# Side-chain swaps in a nanobody against a CAP domain protein

The surface this nanobody covers combines an exposed β-strand, an adjoining helix and several loops. It belongs to a CAP domain-containing protein from Rhodobacterales. Every structure and outcome here is a computed prediction, and none rests on a binding measurement.

Target sequence: MRLTKSIVALALGSAILAGCNNTGSAPGPEEVRASVSVAPRAELVAAAIVNAQRKRMGLAELEYAPQVSGIARLFASEVSNQTSLSHQSASGAGPGDRLAAGGVQACTFAENIARGQTSPEDVVQSWMASPPHRANILNSRATQYGLGYDPEGQAWVLLLVKPC

Starting nanobody: QVQLVETGGGLVQAGGSLRLSCAASGNILNLSFMGWFRQAPGKQRELVAAITRAGRTNYADSVKGRFTISRDNTKGSVYLQMNSLKPEDTAVYYCAASKEIGEGQWEAYWGRGTQVTVSS

Computed backbone of the complex, before any changes:
Amino acid sequence: MRLTKSIVALALGSAILAGCNNTGSAPGPEEVRASVSVAPRAELVAAAIVNAQRKRMGLAELEYAPQVSGIARLFASEVSNQTSLSHQSASGAGPGDRLAAGGVQACTFAENIARGQTSPEDVVQSWMASPPHRANILNSRATQYGLGYDPEGQAWVLLLVKPC
Amino acid sequence: QVQLVETGGGLVQAGGSLRLSCAASGNILNLSFMGWFRQAPGKQRELVAAITRAGRTNYADSVKGRFTISRDNTKGSVYLQMNSLKPEDTAVYYCAASKEIGEGQWEAYWGRGTQVTVSS
């Protein structure tokens, strides 16, 4: 009889505690890197539409930044659970705090958030129909983007950055 | 239109302490992110400590328990108390801050840096 397996399974509950070590502050570079994997199709399509809008307006395409997308994806998970949409996390961290904690040094940055759109076409169309969100997408100073989508809450986060 | 100036750097023996100060000037109302970064020769710039407007802190693992960040939202100042300094803390230390300049748009500001040298 192997009672030690049950004890080892309870010790794996300690790994859950490690996953909580940054919930009171913005995720660090290793947690952000761990969140970056193969970009979901929805994120790739949304990014392509964003860059098509920029190209139509004579702007340079934004370069994909995996670390920025990891930061956006982690925040999209939080946005799914917000009562009211906010650029500020429950810890009080804004986009600048999240970028810095995630190891990204941006000199200028913008963030568009949305929730409820189930397709990349709908989210980008919604942002483009909103003057401040459109201005962020068409910001000529931005050179890189990260885009995160959380399908659980249908939350979208687009970060546009100019690295220092 | 925010300028950041770091002071308090210098040469200190290992085990000693320094207090860095960063004074913001210009349009300093509603600064959001404030923090300290450092860059040692031949290394990438890294976050040392950050503090939100609400006072929540984030520290690099290498400085936890030794360094304390604080801010004065009225003055737009941020401070770094560095205790139990080690030679590996030798770097140029940069102050950084951000400010919302439009709906969903921010600018970050960086100081020119202050040298901290820790000798044995």

Residues are numbered sequentially along each chain, with no antibody numbering scheme. In the starting model, the binder's CDR3 runs along the target strand from Cys107 to Glu111, while CDR1 faces the helix around Asp97. Each round modifies the template, meaning the best design so far, and is compared with it.

## Round 1: p.Phe33Val

The binder's Phe33, in CDR1, rests against Gly96, Asp97 and Ala100 of the target helix. With valine there, the design underperforms in silico by a wide margin and is dropped. No reliable bound arrangement emerges, possibly because a short, branched side chain cannot cover the surface the ring did.

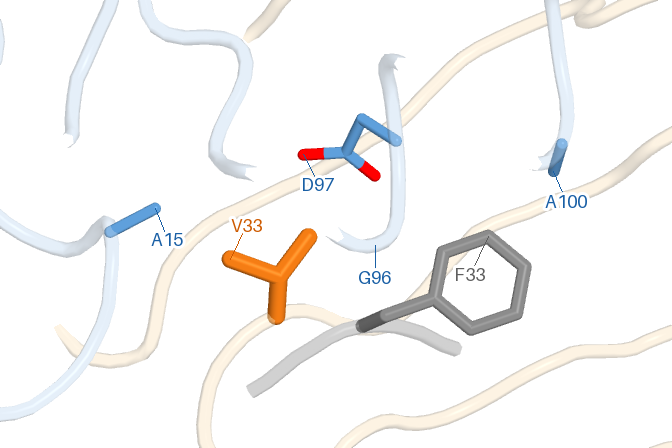
The p.Phe33Val swap near target Gly96, Asp97 and Ala100, with the old side chain gray, the new one orange and target residues blue. Here and below, any dashes link polar atoms that lie close in one sampled model; a bond that most other predictions lack is treated as absent in the text.

## Round 2: p.Phe33Tyr

This swap adds a hydroxyl to the same ring over target Gly96, Asp97 and Ala100. It scores below the template, which stays. Tyrosine holds on to Asp97 alone, and binder Ser98 loses touch with target Phe109. The hydroxyl may be hard to accommodate, nudging the ring off the helix.

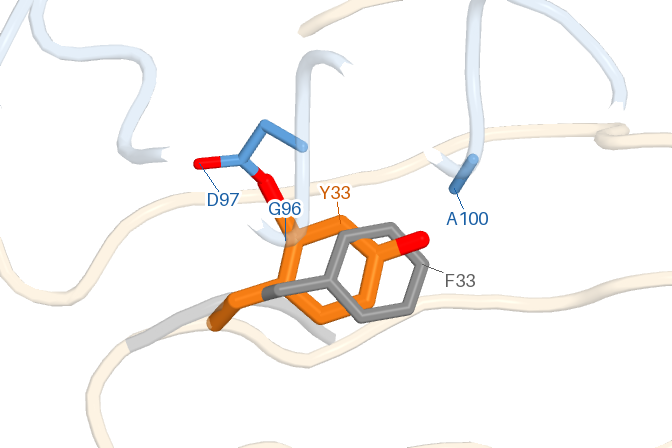
The p.Phe33Tyr swap with target Gly96, Asp97 and Ala100.

## Round 3: p.Glu103His/p.Gln105Asn/p.Ala108Gly

In the binder's CDR3, Glu103 touches target Pro132 and hydrogen-bonds through its backbone to Asn136. Binder Gln105 meets target Ala110, and Ala108 lies against target Cys107, sharing a backbone hydrogen bond with it.

The combination scores far below the template and is discarded. Most contacts survive, except that Gly108 no longer nestles against Cys107. Glycine could also loosen the loop, but no one swap can be blamed.

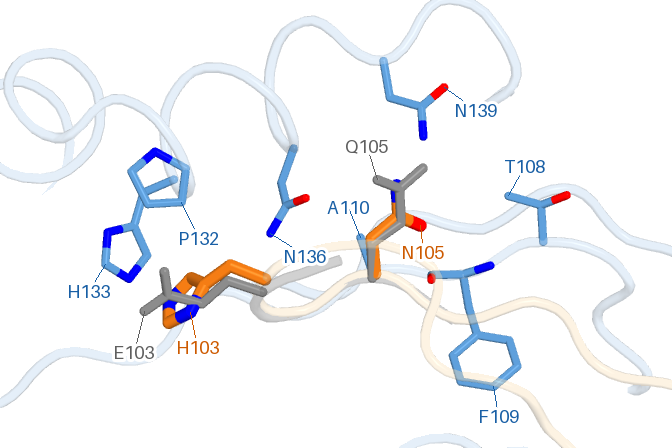
The p.Glu103His and p.Gln105Asn swaps near target Ala110, Pro132 and Asn136.

## Round 4: p.Ala54Val

Binder Ala54, in CDR2, has no consistent contact with the target. The valine variant strongly outperforms the template in silico and takes its place.

Val54 grazes target Ser91 and Gly92. Elsewhere, binder Glu107 gains a hydrogen bond to target Thr108, while binder Phe37 leaves target Ala100. The added bulk may help seat CDR2, though such light contact does not fully explain so large a gain.

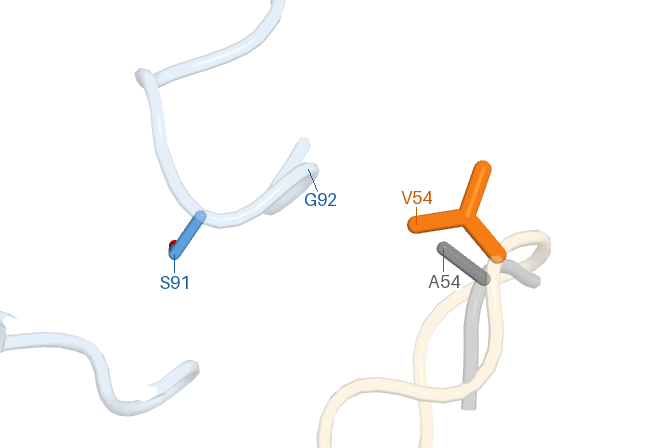
The p.Ala54Val swap beside target Ser91 and Gly92.

## Round 5: p.Glu107Gln

Glu107 in the binder's CDR3 forms a salt bridge with target Arg141, and both touches and hydrogen-bonds to Thr108. Glutamine scores level with the template and is not adopted.

Those contacts give way to a hydrogen bond with the backbone of target Cys107. Binder Trp106 loses its bond to target Thr108, while binder Thr57 gains a backbone bond with target Ser25. The salt bridge appears replaceable, perhaps because other polar contacts compensate.

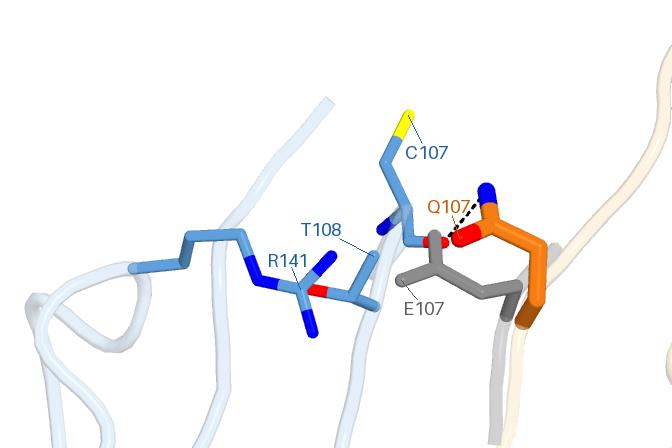
The p.Glu107Gln swap with target Cys107, Thr108 and Arg141.

## Round 6: p.Asn58Ile/p.Trp106Glu/p.Glu107Asp

Binder Asn58, in CDR2, touches target Ser25, and Glu107 engages target Thr108 and Arg141. Binder Trp106 sits against target His87, Pro95 and Phe109, its backbone bonded to Thr108 and Phe109.

Together the swaps underperform badly in silico, leaving the template in place. The model finds no convincing complex. Putting a charge where a large ring met a mostly nonpolar patch is a plausible cause, but this round cannot separate the swaps.

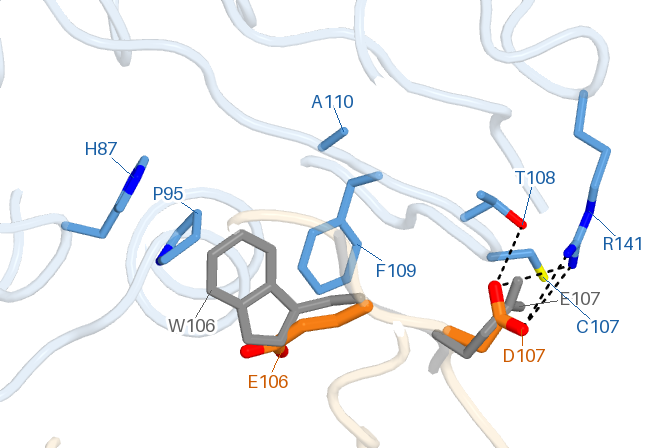
The p.Trp106Glu and p.Glu107Asp swaps near target His87, Pro95, Thr108, Phe109 and Arg141.

## Round 7: p.Trp106Tyr

Here only the binder's Trp106 changes, at its site against target His87, Pro95 and Phe109. Tyrosine scores well below the template and is set aside.

It keeps Pro95, Phe109 and the backbone bonds but no longer reaches His87. Binder Gly104 also loses its hydrogen bond to target Asn136. The patch seems to need the breadth of tryptophan's fused rings.

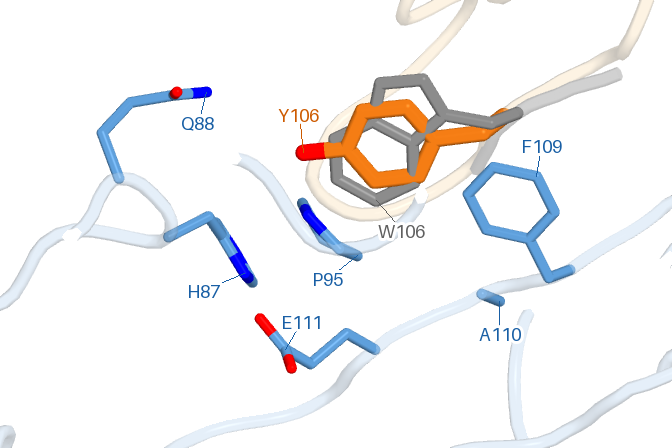
The p.Trp106Tyr swap with target His87, Pro95 and Phe109.

## Round 8: p.Phe33Leu

Leucine replaces the binder ring that covers target Gly96, Asp97 and Ala100. The design scores far below the template and is rejected. As with valine, its placement on the target is uncertain. Hydrophobicity alone seems insufficient: a flat ring probably suits the surface exposed by small glycine and alanine residues.

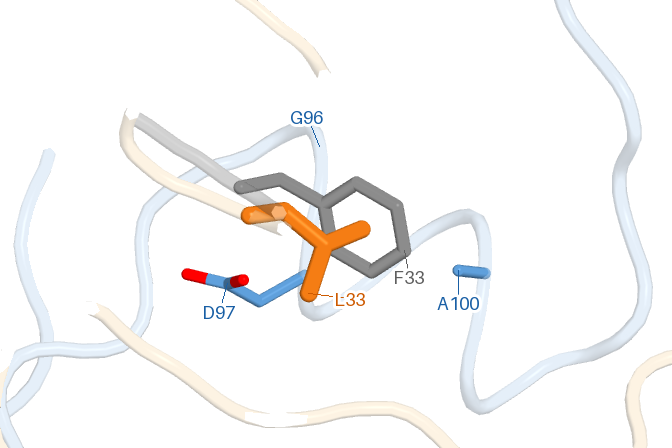
The p.Phe33Leu swap by target Gly96, Asp97 and Ala100.

## Round 9: p.Ala108Ser

The binder's Ala108 touches target Cys107 and pairs with its backbone. Serine outperforms it in silico, giving a new template that also carries Val54.

Ser108 preserves both interactions and adds a hydrogen bond to the backbone of target Ala106. Binder Thr57 also picks up a backbone bond with target Ser25. A small hydroxyl likely suits this spot because it can satisfy an exposed backbone group without crowding the strand.

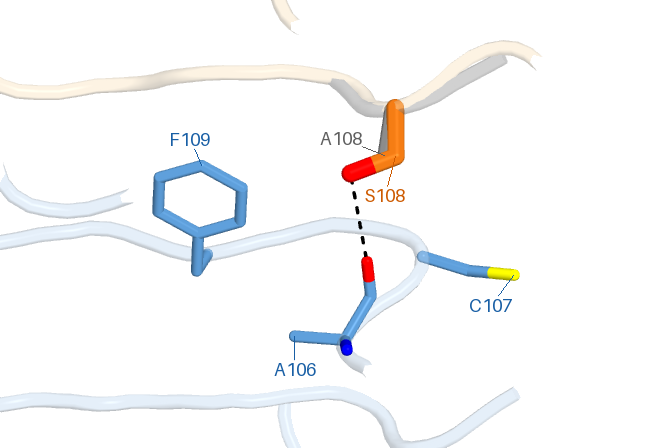
The p.Ala108Ser swap with target Ala106, Cys107 and Phe109.

## Round 10: p.Val54Ala/p.Arg56Ile/p.Ser108Gly

Binder Val54 skims target Ser91 and Gly92, Arg56 touches target Ser25 and Ser91, and Ser108 engages target Ala106 and Cys107. This set underperforms heavily in silico and is not kept.

Ala54 has no lasting contact, Ile56 retains only Ser91, and Gly108 keeps just the backbone bond. Binder Phe37 shifts from target Gln105 to Ala100, binder Arg45 loses its backbone bond to that glutamine, and binder Thr52 leaves target Ala93. Removing two earlier gains probably contributes, so the effect of Ile56 is unknown.

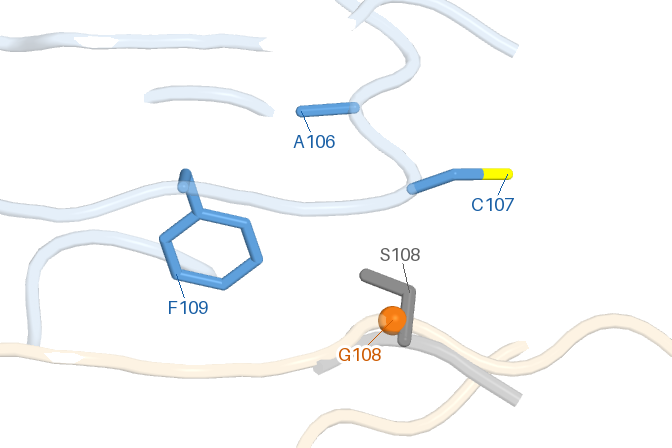
The p.Ser108Gly swap beside target Ala106, Cys107 and Phe109.

## Round 11: p.Glu107Trp

Tryptophan takes the place of binder Glu107, the partner of target Thr108 and Arg141. The result scores far below the template, which is retained. No dependable docking is predicted. Since glutamine is tolerated, bulk or lost polarity is a likelier cause than lost charge.

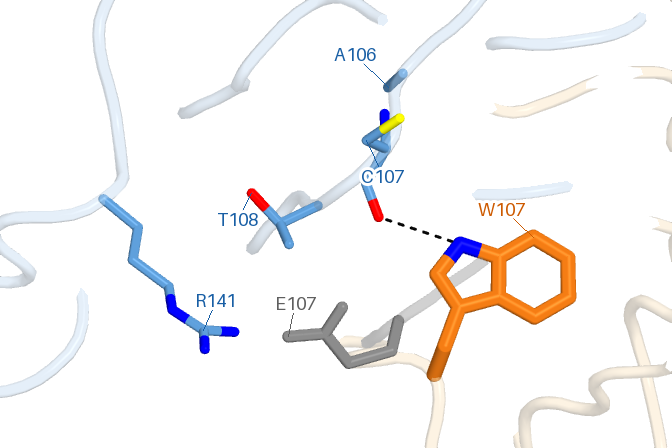
The p.Glu107Trp swap near target Cys107, Thr108 and Arg141.

## Round 12: p.Gln105Val

In the current template, the binder's Gln105 only brushes target Phe109, Ala110, Asn136 and Asn139. Valine scores about even, so the template is unchanged. It settles against Ala110, while binder Glu107 loses its hydrogen bond to target Thr108. A small nonpolar gain may offset a polar loss.

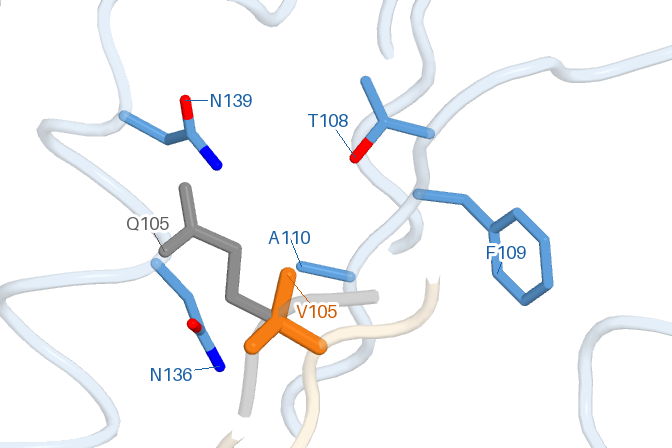
The p.Gln105Val swap with target Phe109, Ala110, Asn136 and Asn139.

## Round 13: p.Thr57Ala/p.Gly102Ala/p.Gln105Leu

Binder Thr57, in CDR2, shares a backbone bond with target Ser25. In CDR3, Gly102 makes no regular contact, and Gln105 lightly meets target Phe109, Ala110, Asn136 and Asn139. The trio scores above the template, and all three are carried forward.

Ala57 now touches target Gly19 in place of the Ser25 bond. Ala102 remains free of stable contacts, and Leu105 adds target Thr108 to its glancing ones. Binder Arg45 stops lying against target Gln105, and binder Trp106 loses its bond to Thr108. Alanine might stiffen CDR3, but the contacts offer no clear explanation and no swap can take sole credit.

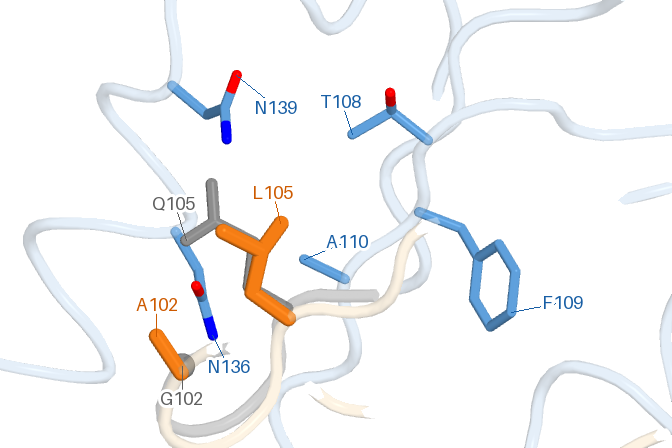
The p.Gly102Ala and p.Gln105Leu swaps near target Thr108, Phe109, Ala110, Asn136 and Asn139, with the old binder overlaid on the new pose.

## Round 14: p.Ile51Leu

The binder's Ile51, in CDR2, makes faint contact with target Leu17, Ala18, Gly19 and Asp97. Leucine underperforms in silico and is passed over.

Only the touch on Asp97 remains. Binder Asn58 loses its hydrogen bonds to target Ser25, and binder Arg45 loses one to target Gln105, although binder Leu47 gains contact with target Ala100. Isoleucine's branching may help hold CDR2 in shape.

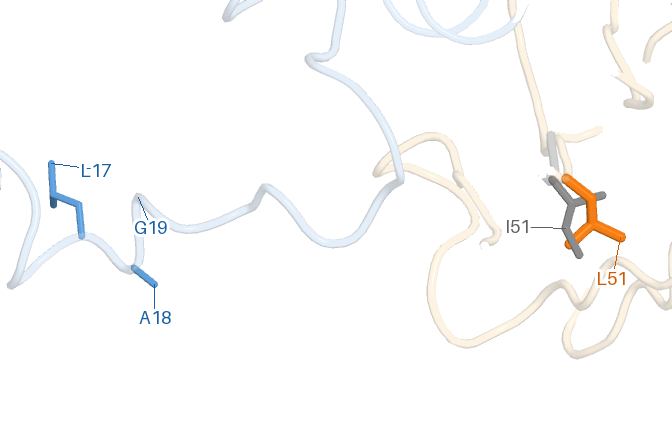
The p.Ile51Leu swap by target Leu17, Ala18 and Gly19.

## Round 15: p.Ala57Pro

Binder Ala57 rests on target Gly19. With proline, the design scores on a par with the template, which stands. Pro57 grazes target Gly24 and Ser25, while binder Asn58 loses its contact with Gly24 and its hydrogen bonds to Ser25. Why these losses cost so little is unclear.

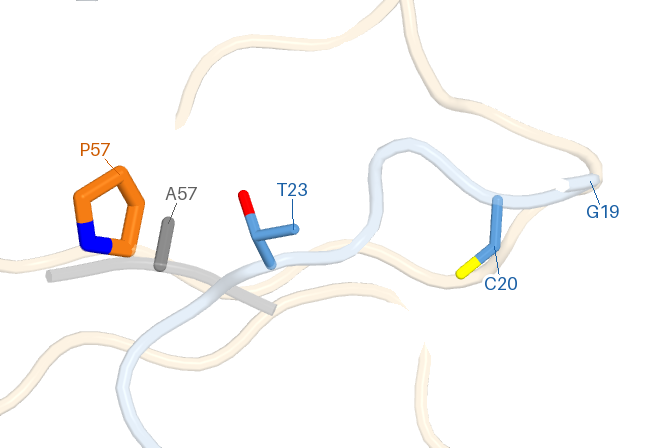
The p.Ala57Pro swap near target Gly19, Cys20 and Thr23.

## The resulting design

The best design comes from round 13 and carries p.Ala54Val/p.Thr57Ala/p.Gly102Ala/p.Gln105Leu/p.Ala108Ser. It scores far above the starting nanobody, with a confidently predicted interface.

Final sequence: QVQLVETGGGLVQAGGSLRLSCAASGNILNLSFMGWFRQAPGKQRELVAAITRVGRANYADSVKGRFTISRDNTKGSVYLQMNSLKPEDTAVYYCAASKEIAEGLWESYWGRGTQVTVSS

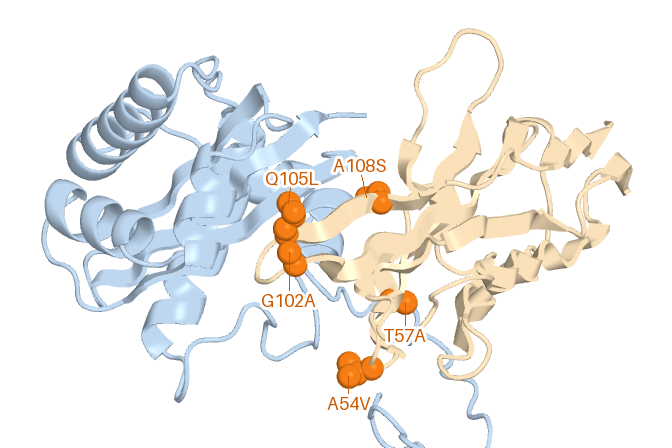
The whole final complex, with the target pale blue, the binder pale orange and side chains that differ from the start as orange spheres.

## What this target wants from a binder

The predictions favor two aromatic anchors on the binder: Phe33 against the target helix at Gly96, Asp97 and Ala100, and Trp106 across target His87, Pro95 and Phe109. Binder residues 104, 106 and 108 pair their backbones with the target strand, and serine at 108 adds a bond to target Ala106.

In CDR2, the models prefer valine to alanine at 54 and isoleucine to leucine at 51. Binder residues 69 to 72 also run along target Ile16 to Gly19, though no swap tests them. There is more freedom at binder positions 57 (alanine or proline), 105 (glutamine, valine or, in combination, leucine) and 107 (glutamate or glutamine).

For predicted binding, avoid aliphatic side chains or tyrosine at 33, a smaller ring at 106 and a bulky ring at 107. Glycine at 108 is also suspect, although it appears only alongside other swaps.